User: Which surface of the Stenotrophomonas DinB family protein does this nanobody cover?

Target: MNDLVELMRHKRWIDGSYLELATSATLEGKPELQRELLYWLNHIHIVDQIFYCHLIGKAHGFSSTVSDEVPEANDLRECMLDLDESLIALSEQLNSHAAAASISFRFTDGADGRMTRSQMLLHLSTHGLYHLAVSGAHLTKKGIAIPPMLLTTML

Starting nanobody: EVQLVESGGGLVQPGGSLRLSCTTSTSISRIFLMGWYRQAPGKQRELVASIFRSGFANYADSMKGRFTISRDNARNTVFLEMNNLTTEDTAVYYCNAFTLGTRTKPQDYWGQGTQVTVSS

In silico complex, binder last:
């Protein structure tokens, strides 16, 4: 239980750090790089919304995890961080029995899925980290300083 | 608590159009997900369209291309524009608002529903 809370806090921290970079003067001066970062942040947020809906038993309506529309950076920041707060709250309230309980669902491509609530939260942590690490490597190759992401740096 | 008031339903001919409105008692810019559901007699309530606070809109497969969900944050209103209606679209249409669980549990709120009847 504490580990899932720490992972959701880590997720909020790296999401917040990269959203801050996306809204920075540095990237506002580089619109192609800004658009690329916002695209992947939005992808992370779409997946967050999908799995949050599964975690709480709400239908979501997504047919894809990608969108050609890149949201305005400050709007995405507000929505994404608010959902990160809800994921932290959910993880704080989740007892070990509920965390281990399986949920059946359907992926956006139509495939059947079954995961525990803890596996869903683990997925959101690793999924977000994966995409931001890839984005960070691309930005570093373009000479952009990137925020730290390691758990040991947050702790 | 969120109160929802639907309007815009009525009788329309096949091929016709209607615009449904749903006005909320609280700011929709802070509501995680707004949606339109429908229920035909003897059938289960089904999702028609939804729109996240982030602006992303989703549609059930059979509605894609005919229906458009949108929102007007200044008026606290979500719209469903329905075009090329068929008799199979006859149903009571319900507005739904879903709030995130930060200080309270995640919660659904429903309107009373508005009747849409497609008949020649």
């Amino acid at each position: 239980m504490n580990d899932l809370v720490e992972l959701m806090r880590h997720k909020r921290w790296i999401d917040g750090s990269y959203l801050e970079l996306a809204t920075s003067a540095t990237l506002e001066g580089k619109p192609e790089l800004q658009r690329e970062l916002l695209y992947w942040l939005n992808h992370i947020h779409i997946v967050d919304q999908i799995f949050y809906c599964h975690l709480i038993g709400k239908a979501h309506g997504f047919s894809s995890t990608v969108s050609d529309e890149v949201p305005e950076a400050n709007d995405l920041r507000e929505c994404m961080l608010d959902l990160d707060e809800s994921l932290i709250a959910l993880s704080e309230q989740l007892n070990s029995h509920a965390a281990a309980a399986s949920i059946s669902f359907r992926f956006t491509d139509g495939a059947d899925g079954r995961m525990t609530r803890s596996q869903m939260l683990l997925h959101l942590s690793t999924h977000g980290l994966y995409h931001l690490a890839v984005s960070g490597a691309h930005l570093t190759k373009k000479g952009i300083a990137i925020p730290p992401m390691l758990l040991t740096t947050m702790l | 608590e969120v109160q929802l008031v639907e309007s815009g339903g009525g009788l329309v001919q096949p091929g016709g159009s209607l615009r449904l409105s749903c006005t909320t008692s609280t700011s929709i810019s802070r509501i995680f997900l707004m949606g339109w559901y429908r229920q035909a007699p003897g059938k289960q309530r089904e999702l028609v369209a939804s729109i996240f606070r982030s602006g992303f809109a989703n549609y059930a497969d059979s509605m894609k291309g005919r229906f458009t969900i949108s929102r007007d944050n200044a008026r606290n209103t979500v719209f469903l524009e329905m075009n090329n209606l068929t008799t199979e679209d006859t149903a009571v249409y319900y507005c739904n608002a879903f709030t995130l669980g930060t200080r309270t549990k995640p919660q659904d709120y429903w309107g009373q529903g508005t009747q849409v009847t497609v008949s020649s």

Expert: It covers two helical stretches of the target, around Tyr52 and Cys79, and a loop running from Lys58 to Phe62. Numbering is sequential along each chain, not an antibody scheme. All structures and binding effects here are computed, not measured.

User: What does F32R do in CDR1?

Expert: It is predicted to destabilize the complex. Binder Phe32 lies against target Gln49, Tyr52 and Leu83. The arginine variant cannot be placed reliably, but a charge probably suits this largely nonpolar patch poorly.

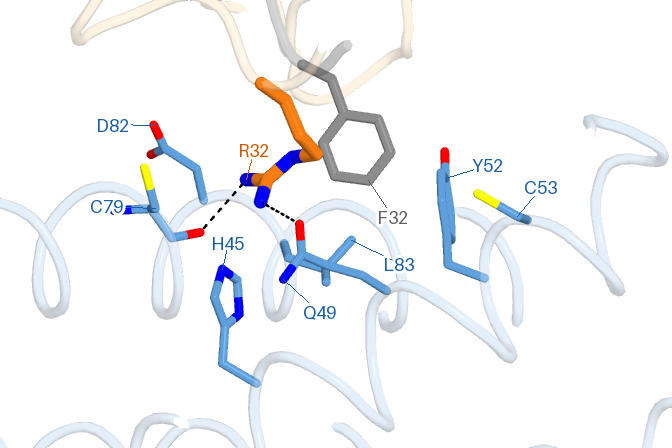
F32R near target Gln49, Tyr52 and Leu83, with the old side chain gray, the new one orange and target residues blue. Only one of the repeated predictions is pictured each time, with dashes for its possible hydrogen bonds; the description keeps to bonds found in a majority of the models.

User: And F52L in CDR2?

Expert: Predicted affinity decreases, so the starting design remains the running best. Binder Phe52 contacts target Gln49, Cys53, His60 and Phe62. With no dependable pose for the leucine variant, the cause is unclear.

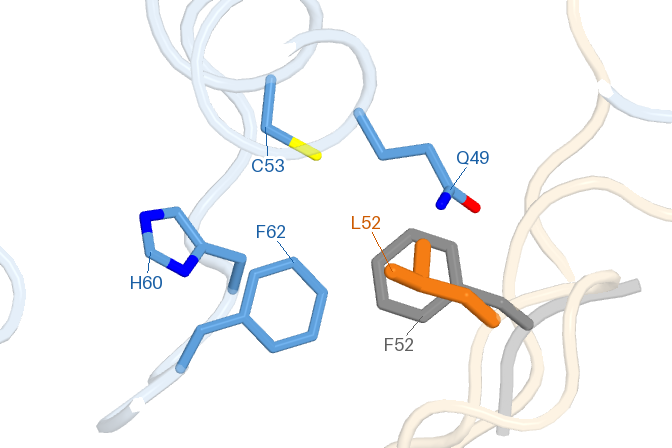
F52L beside target Gln49, Cys53, His60 and Phe62.

User: What about F56W?

Expert: Predicted affinity is about the same, and the mutation is not kept. Either ring rests on target Phe62 and Ser67, so the extra bulk finds no new partner.

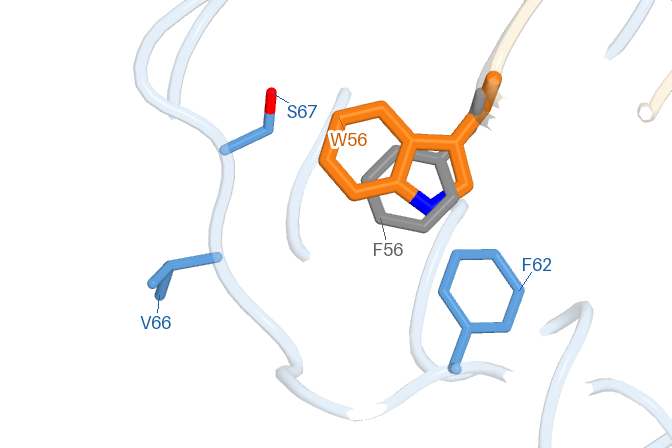
F56W beside target Phe62 and Ser67.

User: How does S54M fare?

Expert: It is predicted to stabilize the complex and becomes the running best. Binder Ser54 hydrogen-bonds to target Gln49 and touches Cys79. Methionine gives up that bond but also reaches Pro71, Asp75 and Leu76, suggesting that a long nonpolar chain fits here. Elsewhere, binder Phe32 gains target Cys53, while binder Pro106 leaves target Ile56.

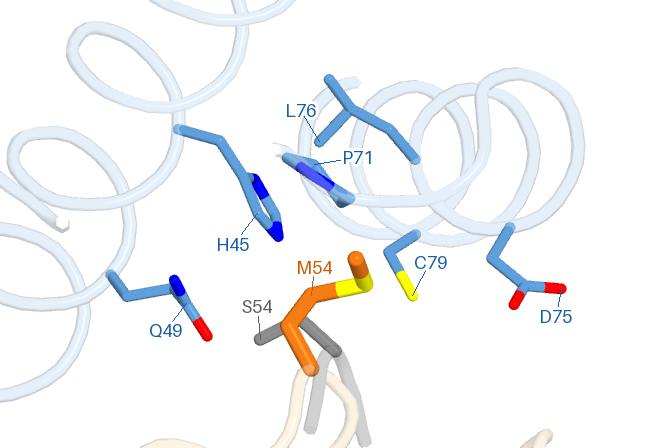
S54M among target Gln49, Pro71, Leu76 and Cys79.

User: And M54K at that same position?

Expert: Predicted affinity decreases, so methionine stays. Of its target partners, lysine retains only Cys79, and binder Phe32 loses target Cys53. The charged tip probably fits poorly beside Pro71 and Leu76.

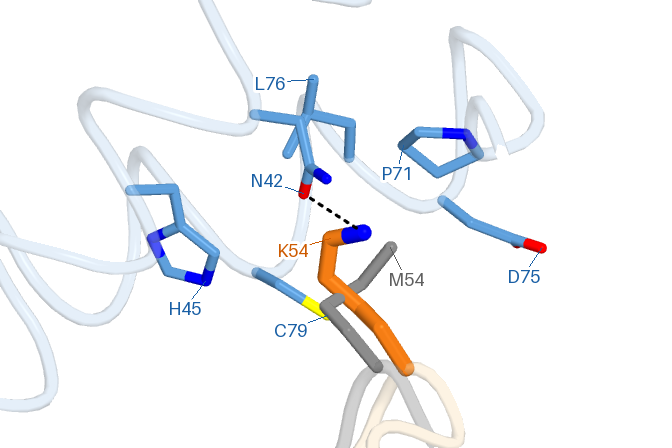
M54K near target Pro71, Leu76 and Cys79.

User: What happens next door with R53S?

Expert: It is predicted to destabilize the complex. Binder Arg53 forms salt bridges with target Glu78 and Asp82 and leans on Cys79. Short, neutral serine loses the bridges and only grazes Cys79.

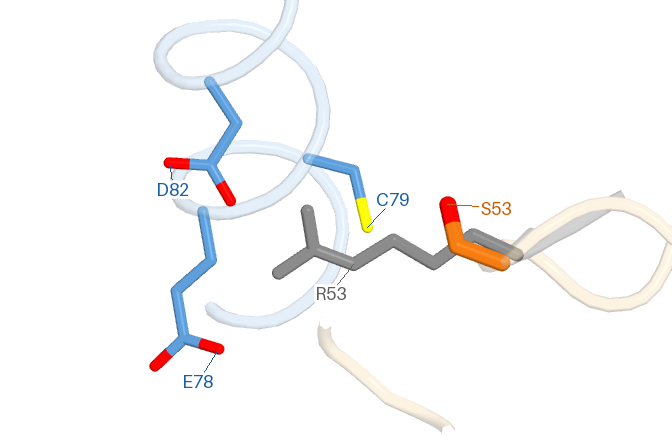
R53S facing target Glu78, Cys79 and Asp82.

User: What about F32V?

Expert: Predicted affinity decreases sharply. Binder Phe32 spans target Gln49, Tyr52, Cys53 and Leu83. Valine is probably too small to do likewise, though its placement is uncertain.

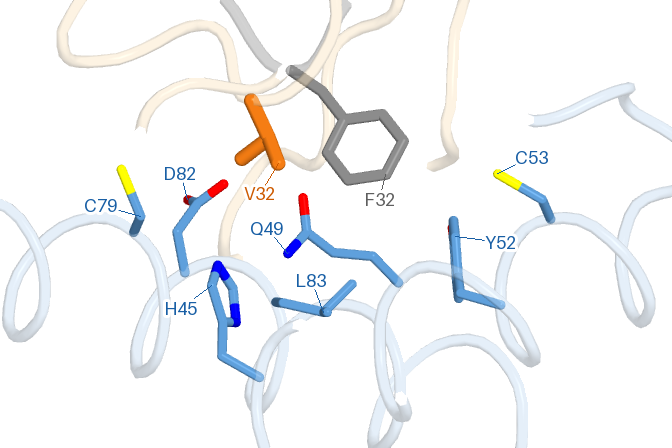
F32V near target Gln49, Tyr52, Cys53 and Leu83.

User: And R53N+M54Y together?

Expert: The pair is predicted to destabilize the complex greatly, and no trustworthy pose emerges. Asparagine removes the charge facing target Glu78 and Asp82, and tyrosine may crowd methionine's site, but this trial cannot separate their effects.

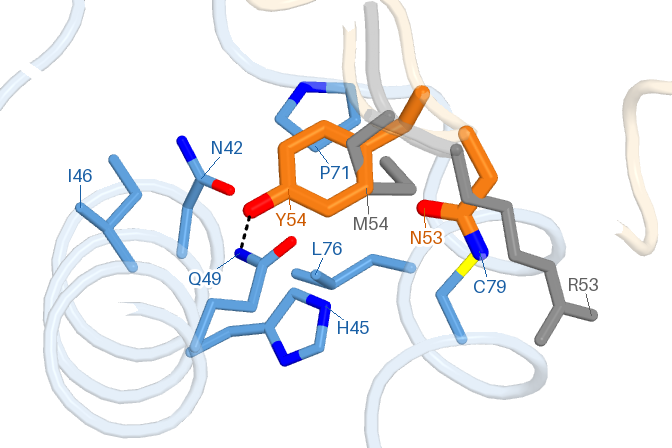
R53N+M54Y with target Gln49, Pro71, Leu76 and Cys79.

User: What does R53K do?

Expert: Predicted affinity decreases, so arginine stays. Lysine keeps the salt bridges and the contact with target Cys79, but binder Phe32 loses target Cys53 and binder Met54 loses target Asp75. Arginine's shape may help seat the neighboring residues.

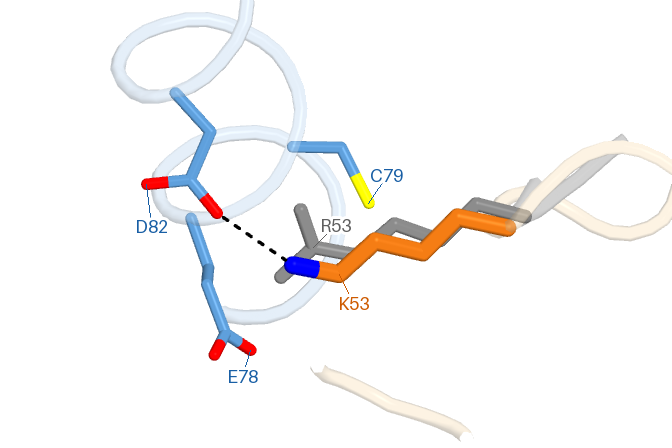
R53K facing target Glu78, Cys79 and Asp82.

User: How about F56N+A57I?

Expert: Predicted affinity increases, and both mutations join S54M in the running best. Binder Asn56 rests on target Phe62 as phenylalanine does, while Ile57 brushes target Gly61, where alanine has no lasting contact. These small differences do not explain the gain, and neither mutation can be credited alone.

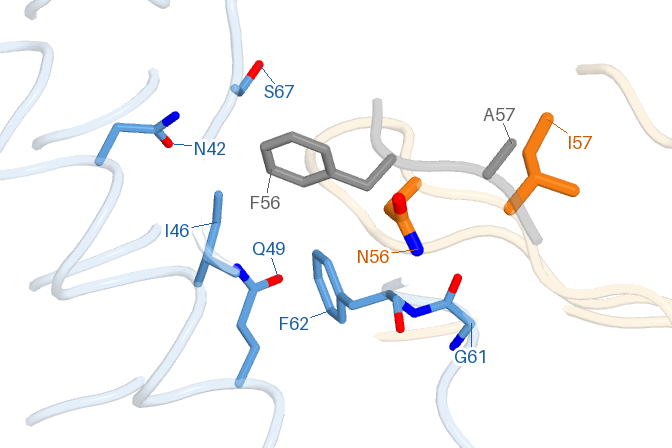
F56N+A57I near target Gly61 and Phe62.

User: What comes of R53K+D108S?

Expert: Predicted affinity decreases steeply. Binder Lys53 keeps the salt bridges, but Ser108 in CDR3 loses aspartate's bridge to target Lys58, and binder Thr102 leaves target Ser86. R53K alone costs less in the earlier background, so the missing acid probably adds to the damage.

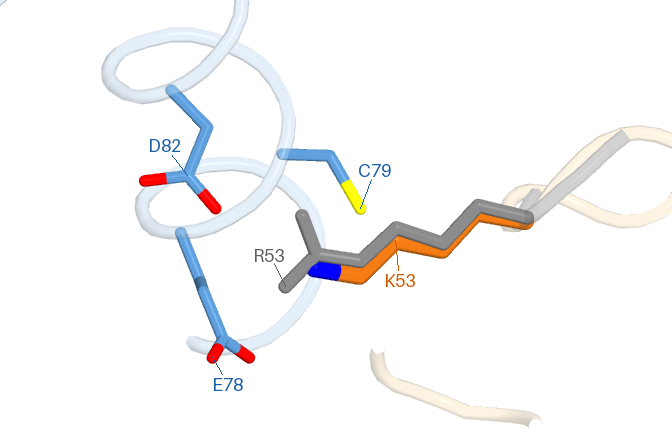
R53K, from this pair, with target Glu78, Cys79 and Asp82.

User: And R53K+F98Y?

Expert: Predicted affinity is essentially unchanged, and neither mutation is kept. Binder Tyr98 preserves phenylalanine's contacts with target Ile56 and Lys58 and adds packing and a hydrogen bond to Tyr52. Meanwhile, binder Lys53 bridges to target Asp82 but not Glu78, and binder Thr102 loses target Ser86. Gains and losses may cancel.

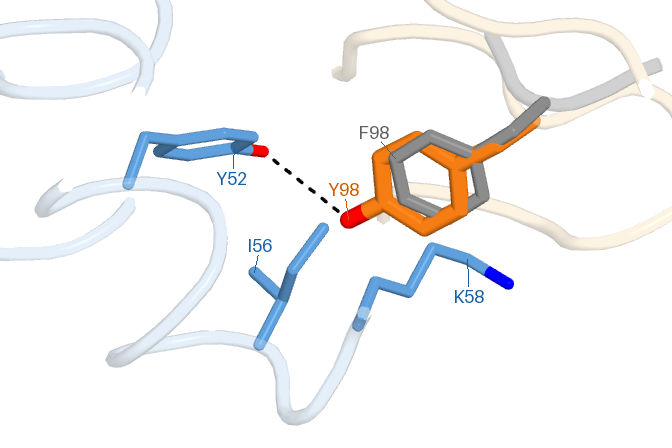
F98Y beside target Tyr52, Ile56 and Lys58.

User: What about L33I+L100H?

Expert: The pair is predicted to destabilize the complex. Binder Leu33 only skims target Lys58 and Ala59, whereas isoleucine settles against Lys58. Binder His100 keeps leucine's contacts with target Tyr52, Asp82, Leu83 and Ser86, adding a hydrogen bond to Ser86. The contacts neither explain the loss nor show which mutation causes it.

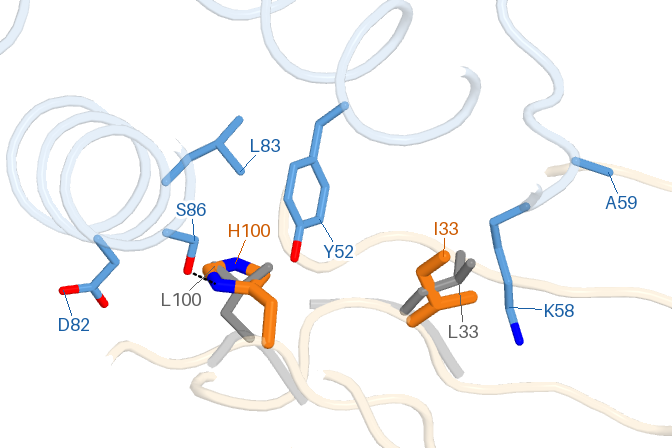
L33I+L100H with target Tyr52, Lys58, Leu83 and Ser86.

User: How does L33W fare?

Expert: Predicted affinity decreases greatly. Tryptophan lies against target Lys58, while binder Thr102 loses target Ser86. The large ring may shift how the binder sits, though the contacts say little about so big a drop.

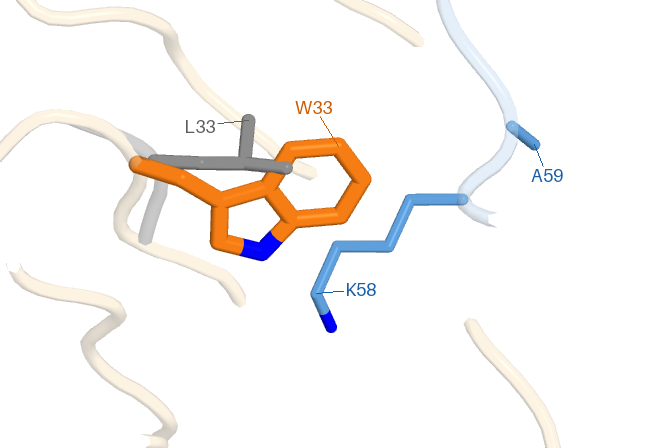
L33W beside target Lys58 and Ala59.

User: What does R53L do?

Expert: It is predicted to destabilize the complex severely. No reliable pose is available, but leucine cannot form arginine's salt bridges to target Glu78 and Asp82, which likely matters.

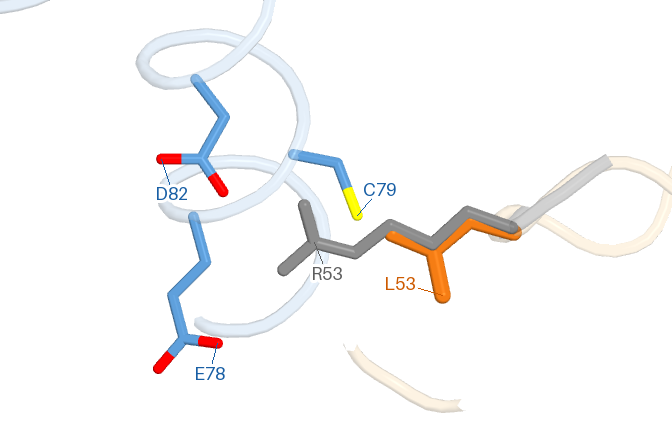
R53L facing target Glu78, Cys79 and Asp82.

User: And F52L on the current running best?

Expert: Predicted affinity increases greatly, making this the new running best. Binder Leu52 keeps target His60 and Phe62 but gives up Cys53. Elsewhere, binder Arg30 gains a salt bridge to target Glu78, binder Leu33 settles on target Lys58, and binder Asn56 hydrogen-bonds to the backbone of target His60. Binder Phe32 and Thr102 lose target Gln49 and Ser86, respectively.

The same mutation is predicted to destabilize the starting complex, so context matters. With binder positions 54, 56 and 57 changed, a smaller side chain may let CDR2 settle closer to the target loop.

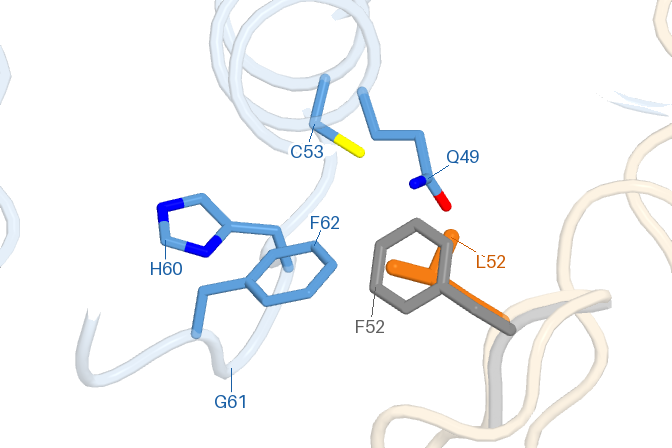
F52L with target Cys53, His60, Gly61 and Phe62.

User: Which design is best overall?

Expert: The one carrying F52L+S54M+F56N+A57I. Its predicted affinity is far above that of the start, and its interface is modelled with confidence.

Final nanobody: EVQLVESGGGLVQPGGSLRLSCTTSTSISRIFLMGWYRQAPGKQRELVASILRMGNINYADSMKGRFTISRDNARNTVFLEMNNLTTEDTAVYYCNAFTLGTRTKPQDYWGQGTQVTVSS

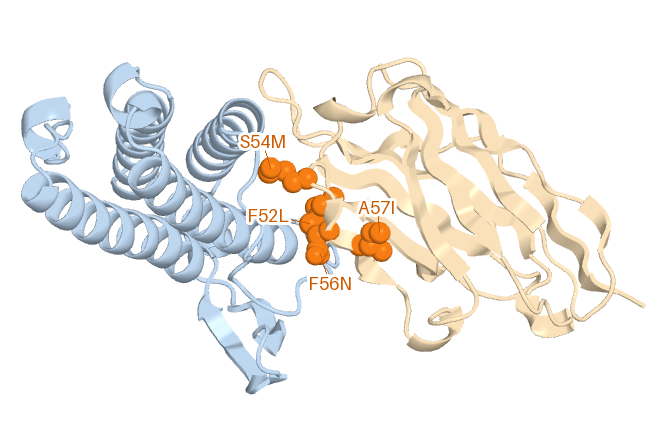
The final complex, with the target pale blue, the binder pale orange and side chains that differ from the start as orange spheres.

User: What does this target want from a binder?

Expert: The predictions favor nonpolar packing flanked by matched charges. On the helices, that means an aromatic ring at binder position 32 against target Tyr52 and Leu83, and a flexible nonpolar chain at 54 reaching target Pro71 and Leu76. Binder Phe98 and Leu100 extend this packing. For charge, they favor binder Arg53 facing target Glu78 and Asp82, and probably binder Asp108 facing target Lys58. Along the target loop, they favor binder Leu52, but only in the design that already has Met54, Asn56 and Ile57.

On the binder, they disfavor a small or charged residue at 32, an uncharged one at 53, lysine at 54 and tryptophan at 33. Even lysine at 53 falls short of arginine when tried alone.